# Shaping a nanobody against a CheW-like protein

The target is a CheW-like domain-containing protein from Oscillibacter: MNMIDDGTSARAGLEEEVEQYLVFRCDALRIGVRVDCVVEALINQVVTPLPMLPDYVCGIINLRGEVVPVVSIRLRLGKPSADEQSIIVLNVNGTQLGILVDRVDQMVKLPRSSILPMPATNSQKLMCGMSSLPDGGTMLELDSAVLLEH

The starting binder is a nanobody, numbered sequentially along its chain, as is the target: QVQLVESGGGLVQAGGSLRLSCTASGRLFDLLDIAWFRQAPGKERDRVSAIGGLGGDTWYHDSVKGRFTISRDNAKNTVYLQMNSLKPEDTAVYYCAASWYDGSPSWDDYDYWGQGTQVTVSS

Folding the sequences together gives this model.
């Protein structure tokens, strides 16, 4: 039924504000990050390792003259690496950060109201929400601000 | 929101070449799947070539394989169609189309379309 939209109030942004997410995979997990935070997505980039950093910090890449650190989402979640080939470059509060992921799946639009909090017993701290995807699967929402924290 | 603008069309003699350009507005061009379609008078719009986002593959209709080459320059937000060895049957309005990356793109479903550019190949 399209009732709400015909009208007038349908544009009321009402509410339904819609957030757009870039969905990627980490092993069996489908994880989304808000597109507002995404700078670009890259494949087959050479990451330059740096010494003396945590294992989940893969190193750096050169993005149009800017040095961008790259972290592995698999390693950050305690999973073994698997020759990941995709990097999503994020802007986190003015700082660029790359995340190494298994692959990029798709973009989706989700109502902001459909994003639910993680359960209180959630031991994983990297995700801050969850939602159903249009195909029936579950997306976890990445909290990009904590990627370099322990 | 993506806006697409084509350019590079024109009149050319059979056997000649043209290069079409499609420039997209907005962010995240690297995540767009982009295709060229063409429509001759009285005919349906046909897919000519396509190029996937994120280093994805290219695709060509059999009638243009070996003559047309699609490429993209993500720094300029632009996809090119190099058309060589043109024939009168290549005469058509050429359209650029795009959709967001989908992992398994359907080369048939595109959400954004340009206004088209005319290519005329005289014999």
């Amino acid at each position: 039924m399209n009732m709400i939209d015909d009208g007038t109030s349908a544009r009321a942004g009402l509410e339904e504000e819609v957030e757009q997410y870039l969905v990627f995979r980490c092993d069996a997990l489908r994880i989304g990050v808000r597109v507002d935070c995404v700078v670009e997505a890259l494949i087959n980039q050479v990451v330059t390792p740096l010494p003396m950093l945590p294992d989940y910090v893969c190193g750096i890449i050169n993005l149009r003259g800017e040095v961008v650190p790259v972290v592995s989402i698999r390693l950050r979640l305690g999973k073994p690496s698997a020759d990941e080939q995709s990097i999503i470059v994020l802007n986190v509060n003015g700082t660029q950060l790359g995340i190494l992921v298994d692959r990029v799946d798709q973009m989706v639009k989700l109502p902001r109201s459909s994003i639910l909090p993680m359960p209180a017993t959630n031991s994983q701290k990297l995700m801050c929400g969850m939602s159903s995807l249009p195909d029936g699967g579950t997306m976890l929402e990445l909290d990009s601000a904590v990627l370099l924290e322990h | 929101q993506v806006q697409l603008v084509e350019s590079g069309g024109g009149l050319v003699q059979a056997g000649g070449s043209l290069r079409l350009s499609c420039t997209a507005s907005g962010r995240l061009f690297d995540l767009l799947d982009i295709a060229w379609f063409r429509q001759a008078p009285g005919k349906e719009r046909d897919r000519v070539s396509a190029i996937g986002g994120l280093g994805g593959d290219t695709w060509y209709h059999d009638s243009v394989k070996g003559r047309f080459t699609i490429s993209r320059d993500n720094a300029k937000n632009t996809v090119y169609l190099q058309m060589n060895s043109l024939k009168p049957e290549d005469t058509a309005v050429y359209y650029c189309a795009a959709s967001w990356y989908d992992g398994s793109p359907s080369w048939d479903d595109y959400d954004y379309w340009g206004q088209g550019t005319q290519v005329t190949v005289s014999s």

The structures and outcomes described here are predictions from a structural model, and none has been verified by experiment.

## Design 1: D30S+G103Y

We begin with binder Asp30 in CDR1 and Gly103 in CDR3, whose contacts are unknown because the starting binder cannot be placed reliably. If D30S+G103Y is tested, it should come out far ahead of the start. It becomes the incumbent, the best design so far.

Ser30 hydrogen-bonds to the backbone of target Ala41. Tyr103 lies against target Arg103 and Asp105 and forms a backbone-to-backbone hydrogen bond with Asp105. Removing a negative charge near target Glu40 may help, as may replacing a flexible glycine with a ring, but we cannot divide the credit.

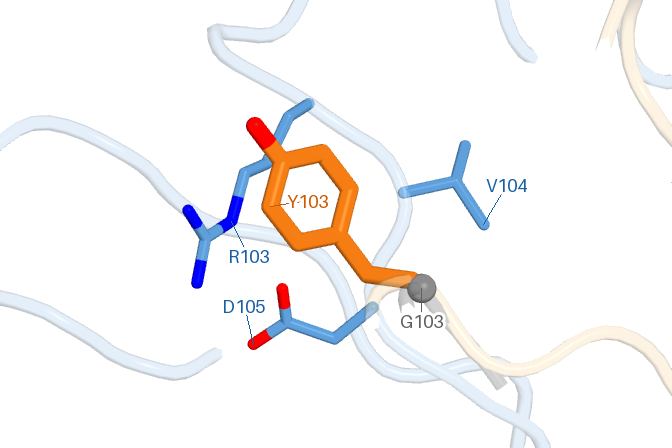
G103Y beside target Arg103, Val104 and Asp105, with the old residue gray, the new orange and the target blue. Here and below, any dashes link polar atoms that lie close in one sampled model; the discussion ignores those that don't recur across predictions.

## Design 2: Y101W+Y103W

In CDR3, Tyr101 rests on target Val104 and Asp105, and Tyr103 on target Arg103 and Asp105. Introduce Y101W+Y103W and what you get is a steep decline in predicted binding.

The model no longer finds a dependable pose. Two larger rings may be too much for this stretch of strand, though either could be responsible.

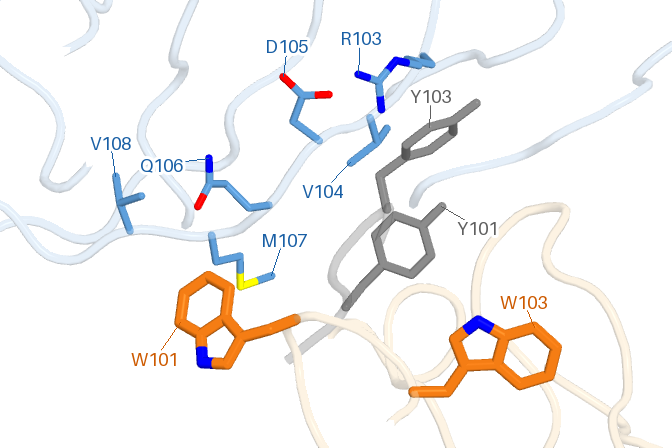
Y101W+Y103W with target residues Arg103 through Val108.

## Design 3: Y103H

Binder Tyr103 contacts target Arg103 and Asp105. Applied to the incumbent, Y103H is predicted to be roughly binding-neutral, so tyrosine stays.

Histidine keeps the packing and the backbone bond, and adds a hydrogen bond to target Arg103. A smaller polar ring apparently does the same job, and an extra hydrogen bond need not bring a gain.

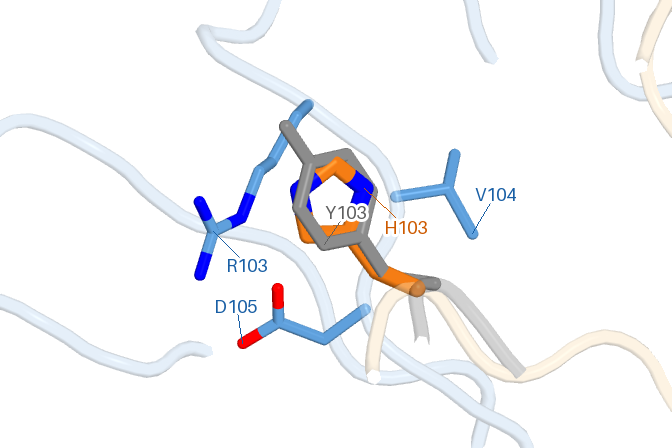
Y103H with target Arg103, Val104 and Asp105.

## Design 4: L28N+Y103S

Leu28 in CDR1 leans on target Val38, in a loop, while binder Tyr103 covers target Arg103 and Asp105. The complex formed by the target and the binder bearing L28N+Y103S is predicted to be much looser than with the incumbent.

Asn28 only grazes target Val35 and Val38 through Glu40. Ser103 keeps the backbone bond and adds another hydrogen bond to target Asp105, but loses target Arg103. Both small polar residues give up packing, a plausible cause of the drop.

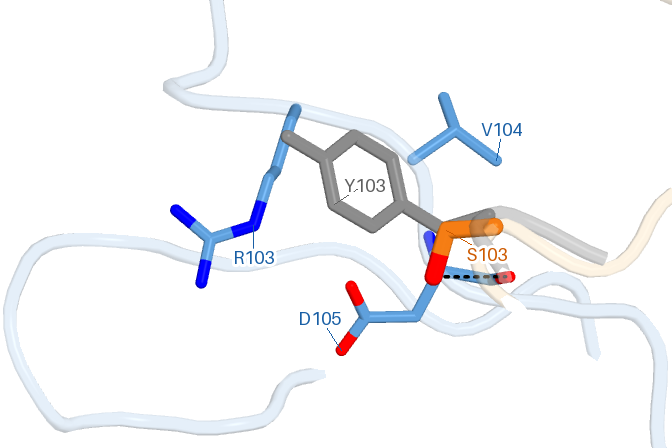
Y103S with target Arg103, Val104 and Asp105.

## Design 5: L54M

Leu54 in CDR2 sits on a hydrophobic patch formed by target Ala41, Leu42 and Val104. What L54M produces in the model is essentially unaltered binding, and leucine stays.

Methionine touches the same residues, presumably because it is flexible, nonpolar and close to leucine in size.

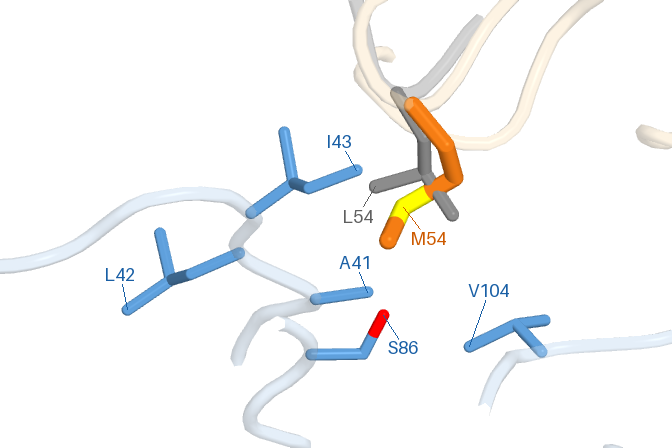
L54M with target Ala41, Leu42, Ile43, Ser86 and Val104.

## Design 6: Y103P+P105S

Binder Tyr103 bonds to the backbone of target Asp105, whereas Pro105, also in CDR3, has no lasting target contact. Following Y103P+P105S, the complex shows severely impaired predicted binding.

Neither new residue holds on to the target. Proline has no amide hydrogen to donate and restricts the backbone, which could explain the lost bond. Ser105 may also loosen the loop.

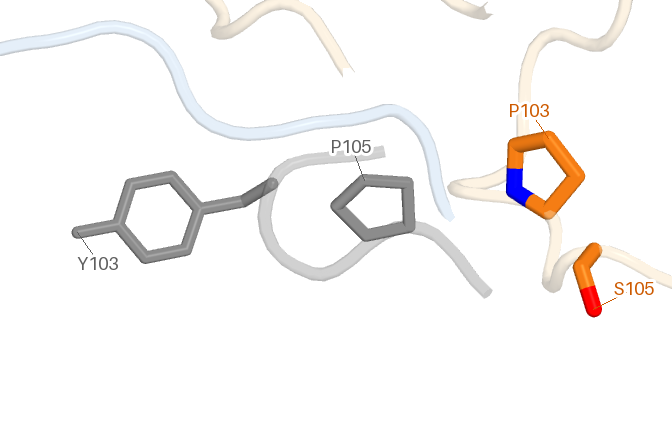
Y103P+P105S with the old binder laid onto the new pose and no target residue near enough to draw.

## Design 7: L54F

Binder Leu54 touches target Ala41, Leu42 and Val104. If L54F is tested, it should come out behind the incumbent.

Phenylalanine keeps these partners and also reaches target Ile43, so the contacts alone do not explain the loss. A rigid ring may fit this patch less comfortably than leucine or methionine.

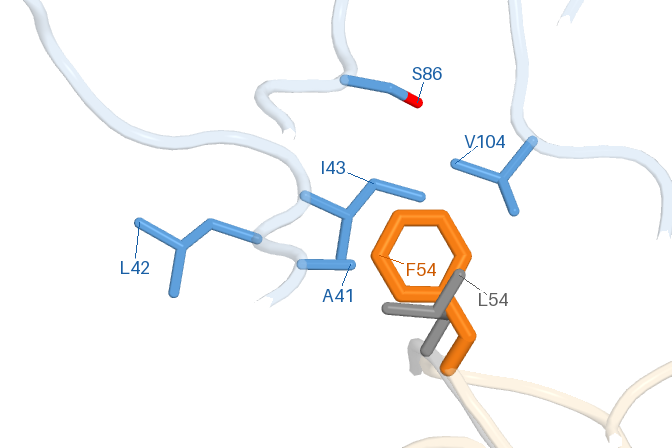
L54F with target Ala41, Leu42, Ile43, Ser86 and Val104.

## Design 8: L54I+Y103W

Here both binder Leu54, on the hydrophobic patch, and Tyr103, on target Arg103 and Asp105, change. Introduce L54I+Y103W and what you get is a large decline in computed binding.

Ile54 trades target Leu42 for Ile43, while Trp103 retains tyrosine's contacts. Isoleucine's branching near the backbone or tryptophan's bulk could be at fault. Both designs with Trp103 fare badly, but neither isolates it.

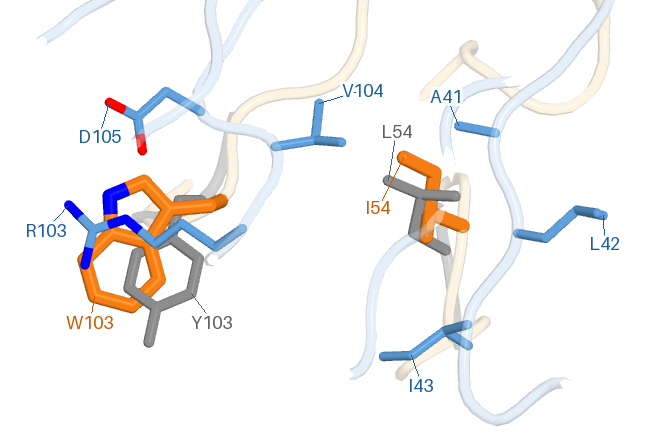
L54I+Y103W with target Ala41 through Ile43 and Arg103 through Asp105.

## Design 9: Y110L

Tyr110 in CDR3 has no persistent contact with the target. Applied to the incumbent, Y110L favors predicted binding, and this design becomes the new incumbent.

Leucine makes no steady contact either, so the interface offers no explanation. An indirect effect on how CDR3 folds is possible.

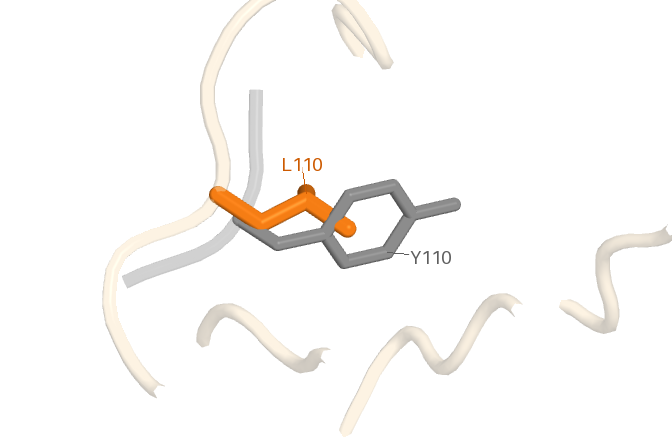
Y110L, with no target residue near enough to draw.

## Design 10: L54R+D102Y

Binder Leu54 now rests on target Ala41 and Val104, and Asp102 in CDR3 brushes target Asp105 and Gln106. The complex with the binder bearing L54R+D102Y is predicted to be far looser than with the incumbent.

No reliable pose remains. Placing a charge on a hydrophobic patch is probably costly, although Tyr102 may contribute.

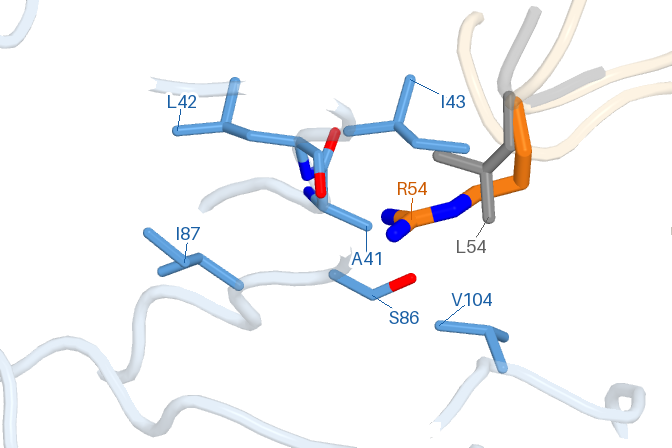
L54R laid onto the earlier design's pose, with target Ala41 through Ile43, Ser86, Ile87 and Val104.

## Design 11: P105S+D109N

Neither Pro105 nor Asp109 in CDR3 steadily touches the target. What P105S+D109N produces is weaker predicted binding.

The replacements also stay clear of the target, but their neighbors respond. Binder Asp102 settles against target Gln106, and binder Tyr101 loses a backbone hydrogen bond with target Met107. This suggests a shift in the loop's shape.

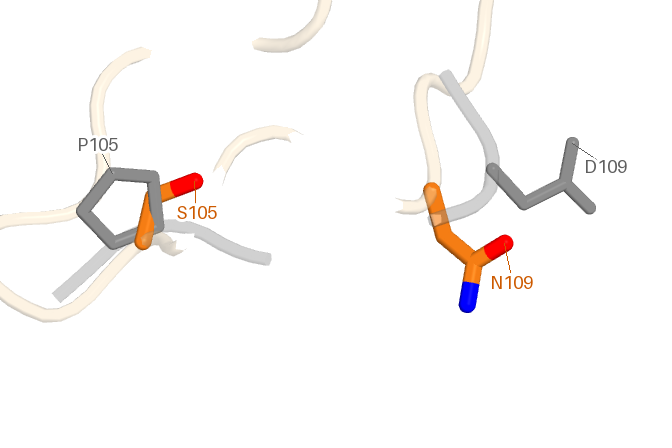
P105S+D109N, with no target residue near enough to draw.

## Design 12: D102V

Binder Asp102 only skims target Asp105 and Gln106. Following D102V, the modelled complex shows impaired binding.

Valine touches them just as lightly, while over in CDR1, Leu28 loses its packing on target Val38. Nothing local explains this, though aspartate may help set the loop's shape and hence the binder's seating.

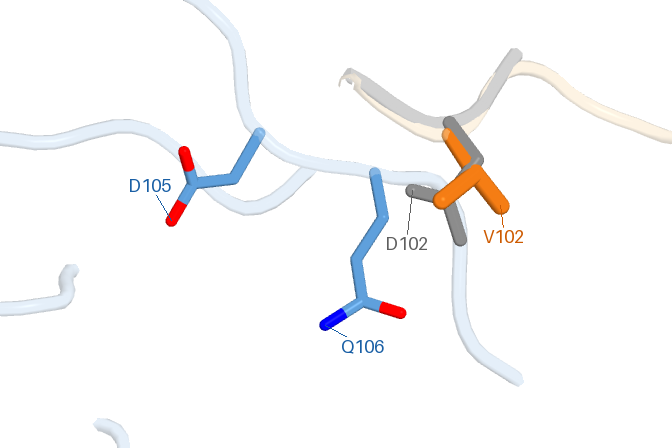
D102V with target Asp105 and Gln106.

## Design 13: R27I+L28Y

In CDR1, Arg27 hydrogen-bonds to the backbone of target Val38, and Leu28 nestles against the same residue. If R27I+L28Y is tested, it should come out far behind the incumbent.

The pose becomes uncertain. Isoleucine's side chain cannot hydrogen-bond, and tyrosine may be too large for leucine's place. Either could unseat CDR1.

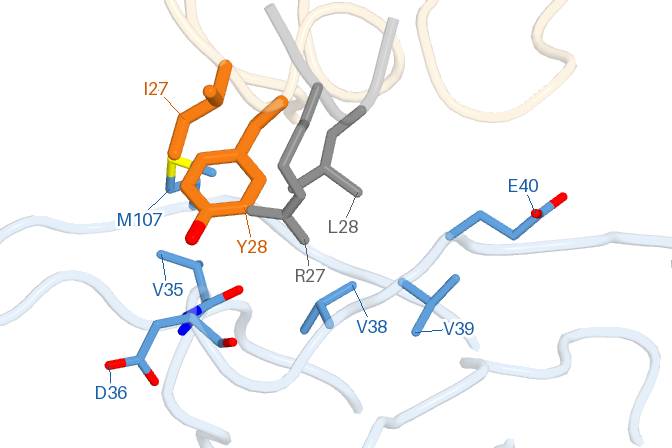
R27I+L28Y with target Val35, Asp36, Val38 through Glu40 and Met107.

## Design 14: S30A+L31V

In CDR1, Ser30 now just grazes target Ala41, while Leu31 fits against target Leu22, Ala41 and Met107. Introduce S30A+L31V and what you get is a sharp decline in expected binding.

Ala30 has no steady contact, Val31 reaches only target Met107, and binder Tyr101 loses its backbone bond to that residue. Valine is probably too short to span this hydrophobic surface, though the edits are not tested separately.

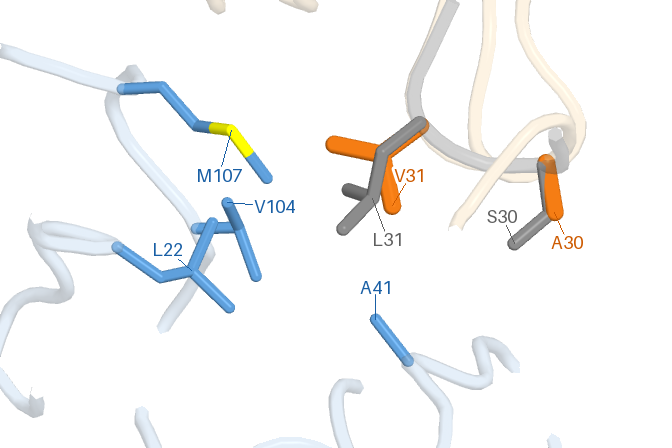
S30A+L31V with target Leu22, Ala41, Val104 and Met107.

## Design 15: S30R+G52R

Binder Ser30 lightly touches target Ala41, and Gly52 in CDR2 has no lasting contact. Applied to the incumbent, S30R+G52R favors predicted binding, and both edits are carried forward.

Arg30 lies along target Glu40 and Leu42 and forms a salt bridge with Glu40, while Arg52 makes no steady contact. The charge pairing is an attractive explanation, but an indirect role for Arg52 remains possible. The gain comes even though binder Tyr101 loses its packing on target Asp105 and its backbone bond with target Met107.

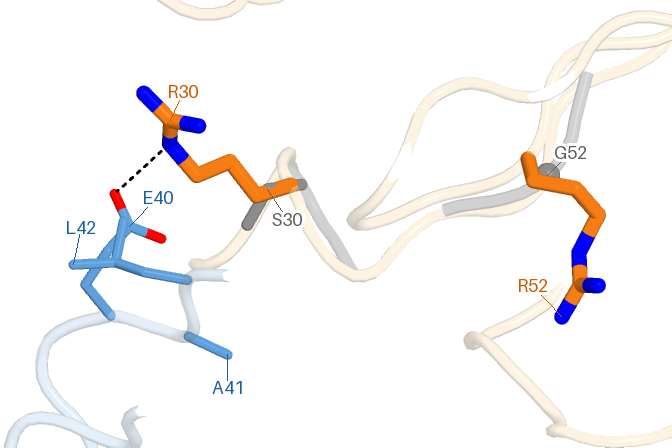
S30R+G52R with target Glu40, Ala41 and Leu42.

## Design 16: R27N+Y103N

Binder Arg27 now hydrogen-bonds to the backbones of target Val35, in a helix, and Val38. Binder Tyr103 still covers target Arg103 and Asp105. The complex with the binder bearing R27N+Y103N is predicted to be much looser than with the incumbent.

Asn27 makes no lasting contact, probably for lack of reach. Asn103 keeps the backbone bond and adds a hydrogen bond to target Asp105 but, like serine, loses target Arg103. Binder Leu54 also slips off target Ile43. Binder Tyr101 regains its contacts with target Asp105 and Met107, which evidently does not compensate.

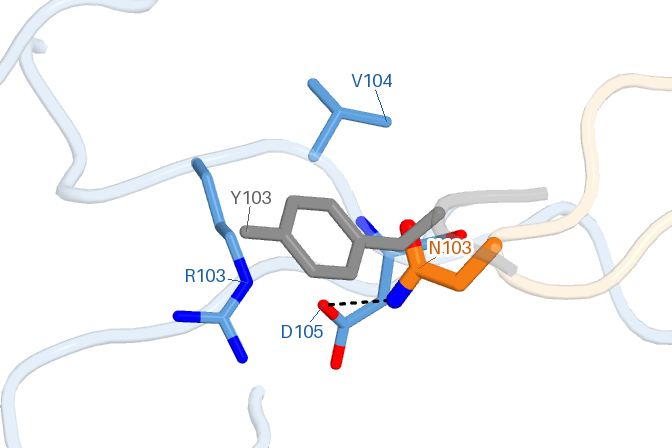
Y103N with target Arg103, Val104 and Asp105.

## What this target wants

The best binder is design 15, which differs from the start by D30R+G52R+G103Y+Y110L. It has a confidently modelled interface and is predicted to bind far better than the start: QVQLVESGGGLVQAGGSLRLSCTASGRLFRLLDIAWFRQAPGKERDRVSAIRGLGGDTWYHDSVKGRFTISRDNAKNTVYLQMNSLKPEDTAVYYCAASWYDYSPSWDDLDYWGQGTQVTVSS

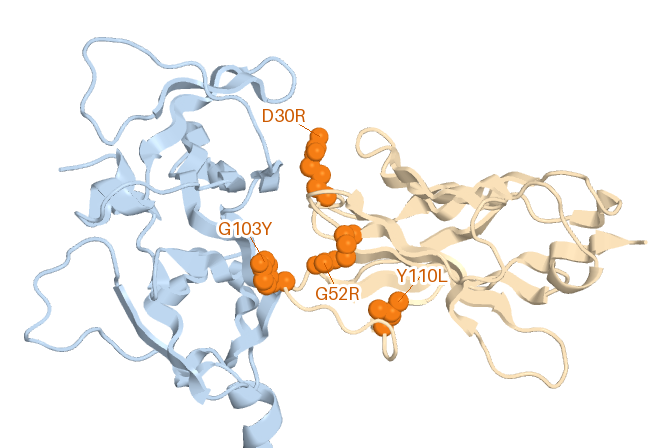
The final complex, with the target pale blue, the binder pale orange and side chains that differ from the start as orange spheres.

In CDR1, the predictions favor long, positive side chains: Arg27 to reach the backbone of target Val35 and Val38, and Arg30 to pair with target Glu40. They also favor Leu28 against target Val38 and Leu31 against target Leu22 and Ala41. Apart from the switch to Arg30, this advice is to keep the starting residues, and all of it rests on paired edits.

In CDR2, position 54 suits leucine or methionine, which cover the hydrophobic patch around target Ala41, Leu42 and Val104. Phenylalanine does worse, and designs with isoleucine or arginine there do far worse.

In CDR3, Trp100 packs against target Met107 and Tyr101 against target Val104. Position 103 favors a modest ring, tyrosine or histidine, that covers target Arg103 while its backbone bonds to target Asp105. Designs with serine, asparagine, proline or tryptophan there all fare poorly, though each carries a second edit.

Finally, the predictions favor Leu110 and keeping Asp102, and discourage changing Pro105 and Asp109 together, although these binder residues make little or no contact. They caution against trading packing for extra hydrogen bonds, or adding bulk simply to touch more of the target.